Side-chain replacements in a nanobody against a bleomycin resistance family protein

The target was a bleomycin resistance family protein from a Gammaproteobacteria bacterium.

Target sequence: MATLPTNIEMIDAIVCVSDLSRAVRYYTNVLGFDPPMWTTDDFTSVSLAGHGIYLAQRQQGQPGSWIWVGVGDVRALHDLSAERGAIIRMPPTNCPWALKLHVEDPDGNVLRFGSDPD

Starting nanobody, numbered sequentially along the chain: QVQLVESGGALVQPGGSLRLSCAASGFTVSDGAFRWYRQAPGKEREWVAGMNVDGSSTSYEDSVKGRFTISRDDARNTVYLQMNSLKPEDTAVYYCNVYYEESYWGQGTQVTVSS

Co-folded model of the target and the binder:
């Protein structure tokens, strides 16, 4: 039962970054996101398996956003991304509801990767 | 070529203070995302503190909040870790890390807190 007068096509976070080109390189080369299909001077989108986030160079929010990313194998992701130079904030750490990994970008935004717990 | 050289590690008594330095060369520190890590004997290297690019925000691991401060001196191209109220559990090799197109590490500097 829809309660809104319109179709909802997507909901994507906008992540604040200080340098768009540097952020795109980090997200694509280190974190494995697909490269942008379009970009403006200060705004673009990167995606991972068809799930997008926006990167905004001029403030459209608060710095230091936290984004959950559900994955099948957090340890495999950690090993590959760390080898590629990812900024590891919290290594794979098990809790009752998830195996978690926290990876930062150069601007202090945090990707919280999670997979099934051990 | 990018290089990081840590210094300032020492033996100190509990409750003491130290300032670690991470001297950077081959790039401008304001272009890099800096982190301090530490590794105690027999333990995994753990994140301690971070500074985003530009230095506009800092973050700290819970056990060091209020005691440690990460800072940057652009004129000296150097990042610091001020460590106050040191405890024996702070004993570790402290490493400076930067992401600047790639990840780079320093050699580490030993901090020992012992009475």
């Amino acid at each position: 039962m829809a309660t809104l007068p319109t179709n909802i096509e997507m909901i994507d976070a906008i992540v604040c970054v200080s340098d768009l080109s540097r952020a795109v390189r980090y997200y694509t080369n280190v974190l494995g996101f697909d490269p942008p299909m379009w970009t403006t001077d200060d705004f673009t989108s990167v995606s991972l398996a068809g799930h997008g986030i926006y990167l905004a160079q001029r403030q459209q929010g608060q710095p230091g956003s936290w984004i959950w990313v559900g994955v099948g194998d957090v340890r495999a992701l950690h090993d590959l991304s760390a080898e590629r130079g990812a900024i590891i904030r919290m290594p794979p750490t098990n809790c009752p509801w998830a195996l978690k990994l926290h990876v930062e970008d150069p601007d202090g935004n945090v990707l919280r990767f999670g997979s099934d717990p051990d | 070529q990018v290089q990081l050289v840590e210094s300032g590690g020492a033996l100190v008594q509990p409750g003491g203070s130290l300032r670690l330095s991470c001297a950077a060369s081959g790039f401008t520190v304001s272009d890099g995302a800096f982190r301090w890590y530490r590794q105690a004997p027999g333990k995994e290297r753990e994140w301690v503190a971070g500074m985003n690019v530009d230095g506009s925000s800092t973050s700290y691991e819970d056990s060091v909040k209020g005691r440690f401060t990460i800072s940057r001196d652009d004129a000296r191209n150097t990042v610091y870790l001020q460590m106050n109220s040191l405890k024996p559990e702070d004993t570790a090799v402290y490493y400076c890390n930067v992401y600047y197109e790639e990840s780079y590490w320093g050699q580490g500097t030993q901090v020992t807190v012992s009475s």

All structures and binding outcomes were computational predictions, and none was measured.

The first variant combined V53A and S57Y in CDR2, and predicted affinity increased. Val53 had rested against target Arg22 and Pro106, with a backbone hydrogen bond to the latter, whereas alanine only grazed them. Ser57 had made no steady contact, but tyrosine lay against target Pro63, Gly64 and Gly108. Proline and glycine offer surfaces that suit a flat ring, so this gain may have outweighed the loss, although neither replacement was tested alone. The variant became the parent for subsequent changes.

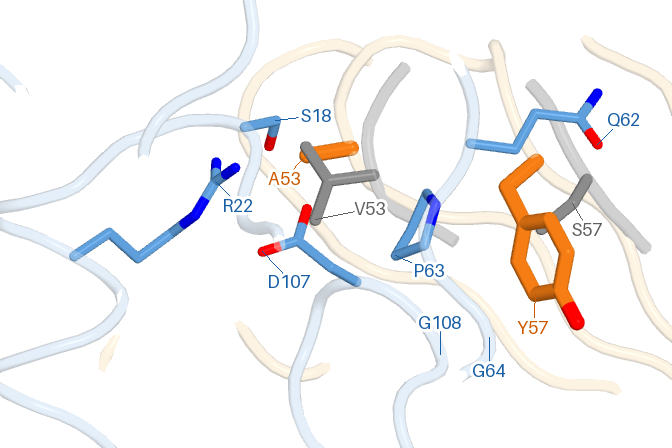
V53A and S57Y near target Arg22, Pro63, Gly64 and Gly108, with old side chains gray, new ones orange and target residues blue. Throughout, dashed lines are the polar contacts of just the one model drawn; the discussion ignores those that don't recur across predictions.

Y57L was predicted to be neutral. Leucine kept the contact with target Gly108 but gave up Pro63 and Gly64, suggesting that a smaller hydrophobic group could serve about as well as the ring. The parent retained tyrosine.

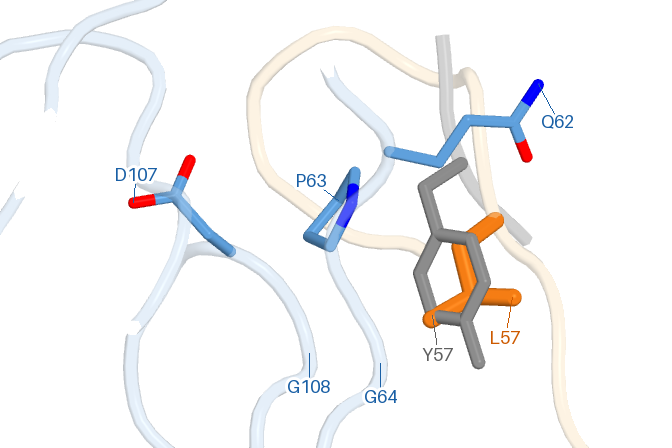
Y57L beside target Pro63, Gly64 and Gly108.

With Y57H and S59I, predicted affinity decreased sharply. Tyr57 had covered target Pro63, Gly64 and Gly108, while Ser59 had only brushed target Arg89 and Glu104. The variant could not be placed reliably on the target, so no new contacts were available to explain the loss or assign it to either replacement.

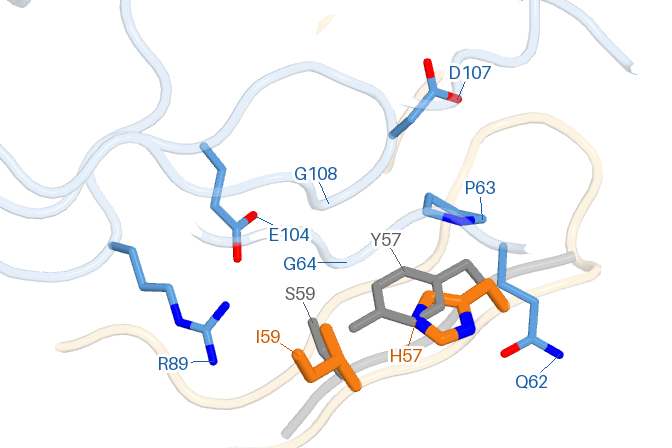
Y57H and S59I with target Pro63, Gly64, Arg89, Glu104 and Gly108.

The pair S56N and Y57Q was predicted to be strongly deleterious, and no dependable bound structure emerged. Since binder Ser56 had lacked a steady partner, exchanging the neighboring ring for a flexible, polar amide was a plausible cause, though the two effects were not separated.

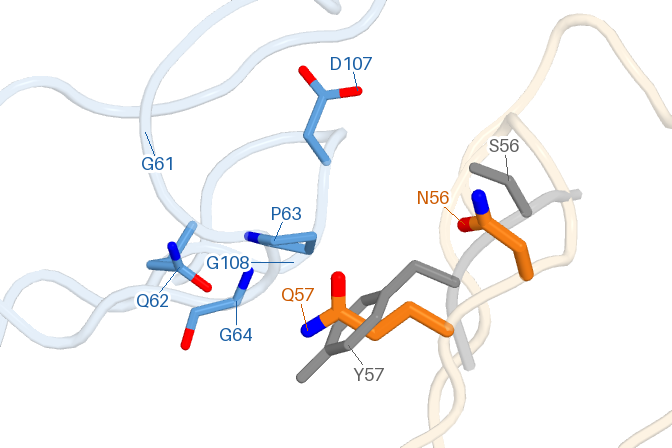
S56N and Y57Q near target Gln62, Pro63, Gly64 and Gly108.

The CDR2 variant D54E was predicted to bind worse. Aspartate had scarcely reached target Ser18, whereas the longer glutamate packed against it and formed a salt bridge with target Arg58. These apparently favorable contacts did not explain the outcome, and aspartate stayed.

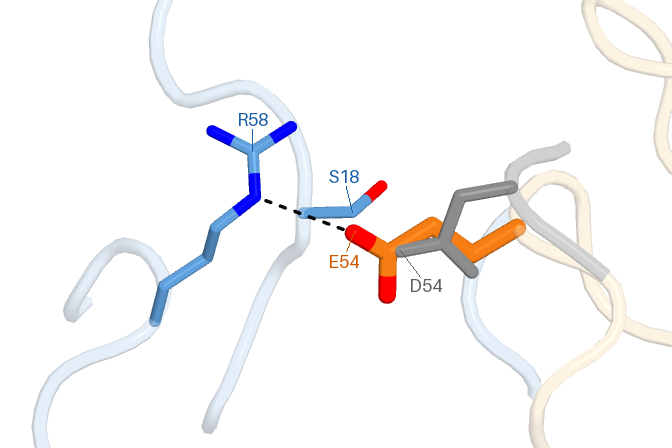
D54E with target Ser18 and Arg58.

N52I, in the same loop, was expected to hurt binding severely. Asparagine had sat against target Asp107, and with isoleucine the binder's position became uncertain. A branched hydrocarbon unable to form side-chain hydrogen bonds was probably a poor neighbor for this polar part of the target.

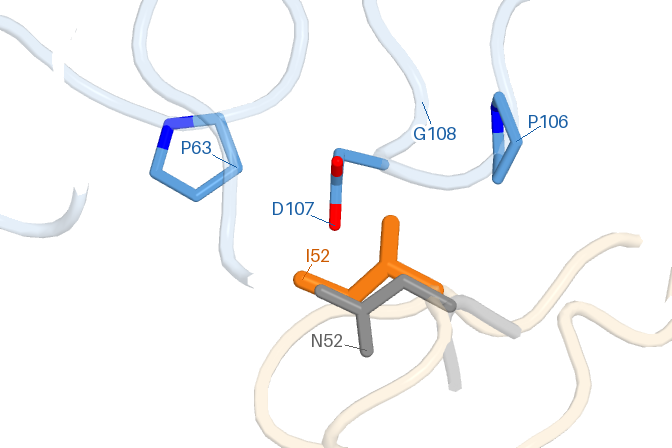
N52I beside target Pro63, Pro106, Asp107 and Gly108.

Y99I in CDR3 brought a large decrease in predicted affinity. Tyrosine had packed against a largely hydrophobic patch formed by target Tyr26, Ile87 and Pro106, while the isoleucine variant yielded no convincing complex. Hydrophobic character alone was apparently insufficient without the reach and breadth of the ring.

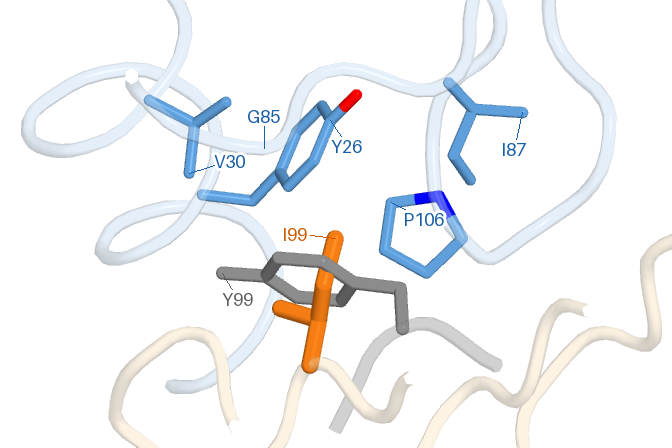
Y99I among target Tyr26, Val30, Ile87 and Pro106.

Together, Y100D and E101D in CDR3 were predicted to be beneficial. Tyr100 had made no lasting contact, but Asp100 formed a salt bridge with target Arg22, and Asp101 preserved the bridge that glutamate had made with target Arg25. Two adjacent carboxylates thus met two helical arginines, a likely source of the gain. Elsewhere, binder Ala33 shifted from target Pro106 to Asp107, binder Asn52 loosened against that aspartate, and binder Ser59 gained a hydrogen bond to target Arg89. Both replacements were carried forward.

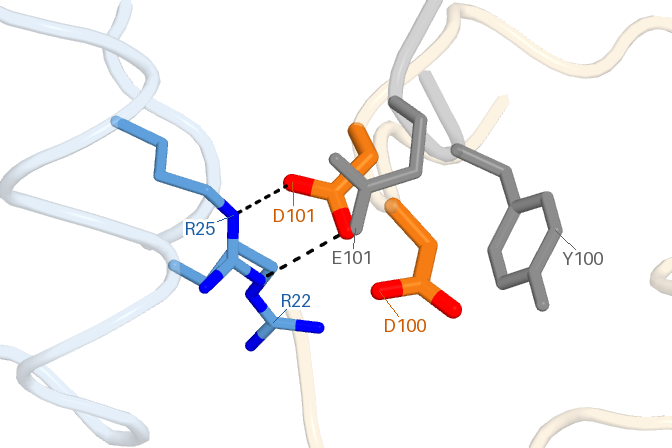
Y100D and E101D with target Arg22 and Arg25.

A variant carrying S59L and Y99R was predicted to bind far worse and had no reliable bound arrangement. Leucine could not reproduce the serine's hydrogen bond to target Arg89, and arginine put a charge where tyrosine had met the hydrophobic patch. Either could have contributed.

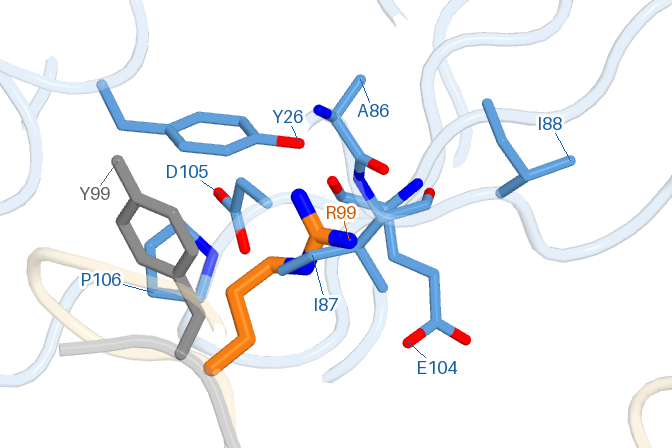
Y99R near target Tyr26, Ile87 and Pro106, with the variant laid onto the parent's pose.

Predicted affinity increased with N52H. Asparagine had by then only skimmed target Pro63 and Asp107. Histidine packed against both and against Gly108, and it hydrogen bonded to the target backbone at Gly64 and Asp107. Its ring seemed to supply more surface than asparagine along with the polar atoms that isoleucine lacked. This variant became the parent.

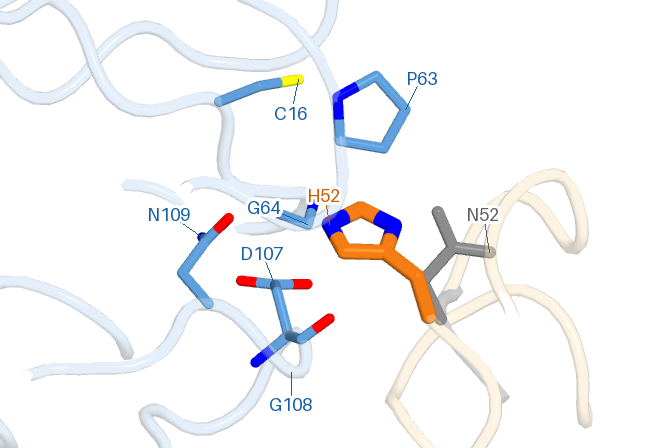
N52H among target Pro63, Gly64, Asp107 and Gly108.

D31P in CDR1 was expected to help binding and was kept. The Asp31 backbone had hydrogen bonded to target Ser18 and Arg22, which proline touched only lightly. Other binder residues gained contacts, however: Val29 met target Asp19, the Ser30 backbone bonded to target Arg22, and His52 gained a hydrogen bond to target Asp107. Proline may have favored a loop shape that fitted better overall, even though binder Arg35 lost packing against target Glu104 and binder Ser59 lost its bond to target Arg89.

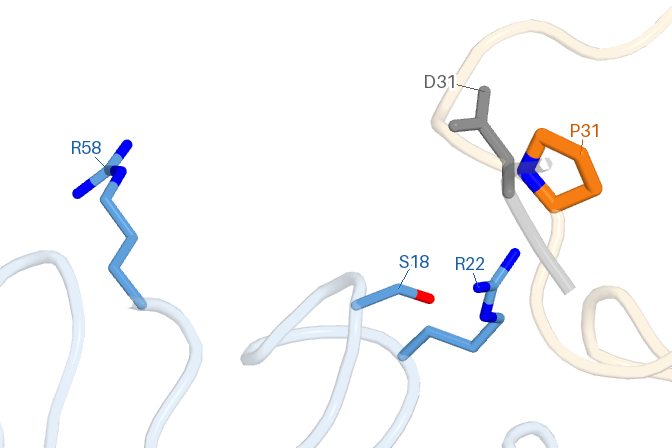
D31P with target Ser18, Arg22 and Arg58.

Combining S30V with D100Y was predicted to be deleterious. Both positions had engaged target Arg22. Valine lost the backbone hydrogen bond, and tyrosine offered a glancing contact in place of the salt bridge. Binder Val29 also left target Asp19. A weaker hold on the arginine was a reasonable explanation, with the share of each replacement unresolved.

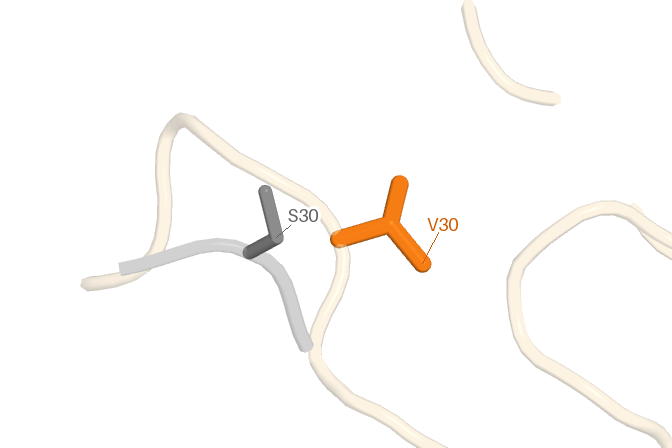
S30V with the parent laid onto the variant's pose and no target residue close enough to draw.

S56N with Y57D lowered predicted affinity greatly. Position 56 lost the contact that serine had by then made with target Gln62. Asp57 formed a salt bridge with target Arg89, but gave up the tyrosine's packing on target Pro63, Gly64 and Gly108 and its hydrogen bond to the Asp107 backbone. Binder His52 also lost its contacts with target Pro63 and Asp107. The new ion pair apparently could not compensate for so much disruption of CDR2.

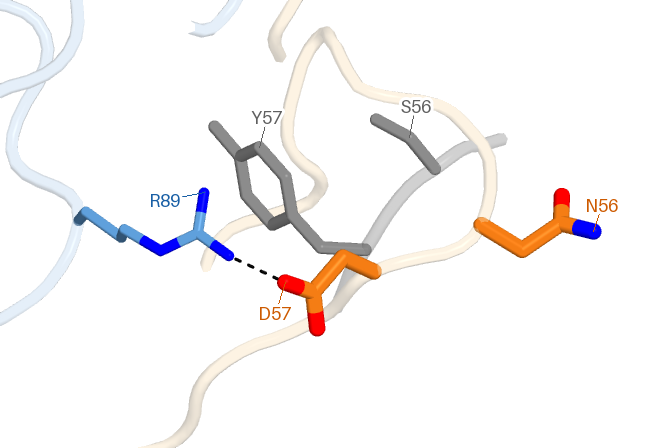
S56N and Y57D with target Arg89, the parent laid onto the variant's pose.

A33M in CDR1 left predicted affinity essentially unchanged. Methionine preserved the backbone hydrogen bond with target Pro106 and the contact with Asp107, and also reached Gly108. Meanwhile, binder Tyr57 traded its hydrogen bond to the target Asp107 backbone for one to Arg89. The extra bulk seemed tolerated without benefit, and the parent kept alanine.

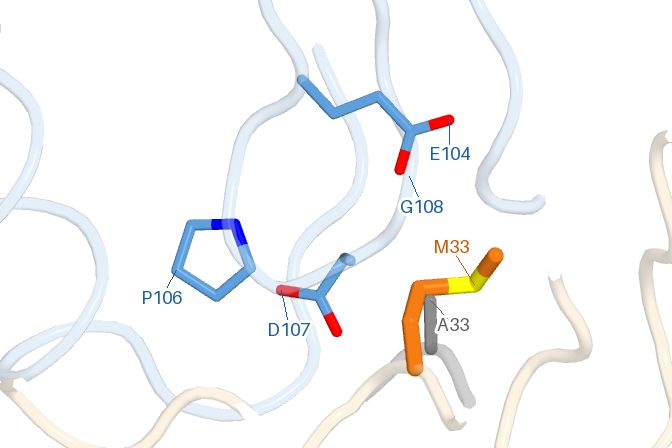
A33M beside target Glu104, Pro106, Asp107 and Gly108.

S59G and Y99R together were expected to hurt binding badly, and the model found no trustworthy placement. Ser59 had been only marginally in touch with target Arg89, whereas Tyr99 had occupied the hydrophobic patch. Loss of the ring was the likelier cause, in keeping with Y99I, although an effect of glycine could not be excluded.

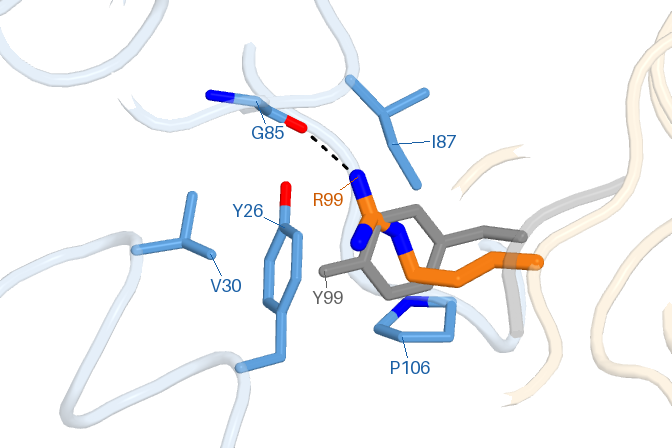
Y99R among target Tyr26, Val30, Ile87 and Pro106.

The reversion H52N was predicted to bind far worse. Asparagine still lay against target Asp107 but lacked the histidine's hydrogen bond to it and its contact with target Pro63. In CDR1, Val29 left target Asp19, Ser30 lost its bond to target Arg22, and Ala33 exchanged its backbone hydrogen bond with target Pro106 for simple packing. Histidine therefore appeared to support the seating of both loops in this parent.

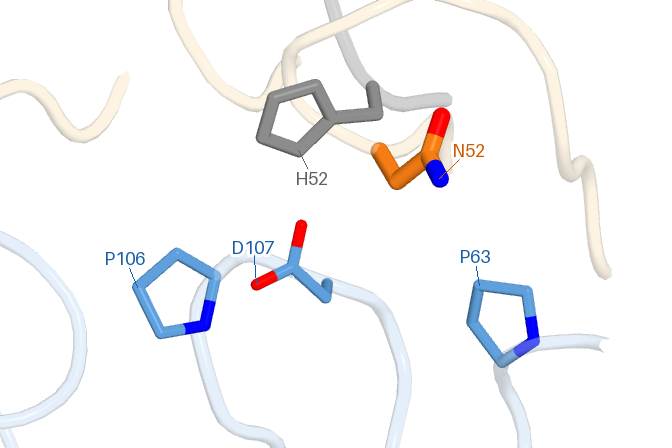
H52N near target Pro63, Pro106 and Asp107, with the parent laid onto the variant's pose.

The best design was the last parent, carrying D31P, N52H, V53A, S57Y, Y100D and E101D. It was predicted to bind far better than the starting nanobody, and its interface was modelled with confidence.

Final sequence: QVQLVESGGALVQPGGSLRLSCAASGFTVSPGAFRWYRQAPGKEREWVAGMHADGSYTSYEDSVKGRFTISRDDARNTVYLQMNSLKPEDTAVYYCNVYDDESYWGQGTQVTVSS

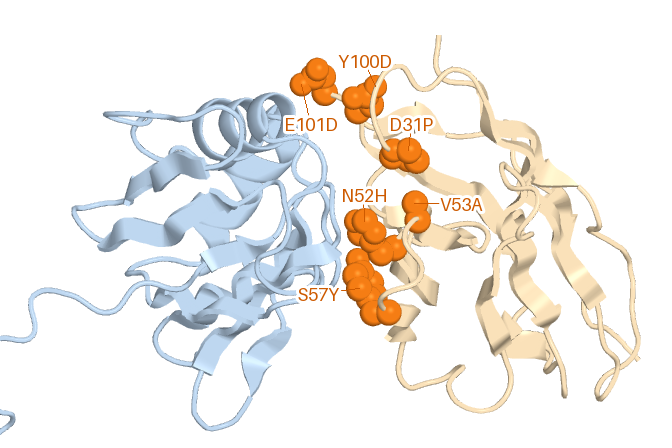
The whole final complex, with the target pale blue, the binder pale orange and side chains that differ from the start as orange spheres.

The predictions favored a binder with tyrosine at 99 against target Tyr26, Ile87 and Pro106, and with histidine at 52, able both to pack and to hydrogen bond beside target Pro63 and Asp107. Position 57 suited tyrosine or leucine near target Gly108, acidic residues at 100 and 101 matched target Arg22 and Arg25, and proline at 31 appeared to help CDR1 settle against the target. Binder Arg35, Tyr37 and Trp47 were never varied but featured in both the first and final interfaces, respectively forming a salt bridge with target Glu104, bonding to the Ile88 backbone and packing against Arg89.

The predictions disfavored isoleucine at binder positions 52 and 99, a return to asparagine at 52, and glutamate at 54. They also disfavored every combination that put arginine at 99 or histidine, glutamine or aspartate at 57, as well as the pair that loosened the hold on target Arg22. A new salt bridge did not reliably raise predicted affinity, and it offered no rescue when the packing of CDR2 was lost.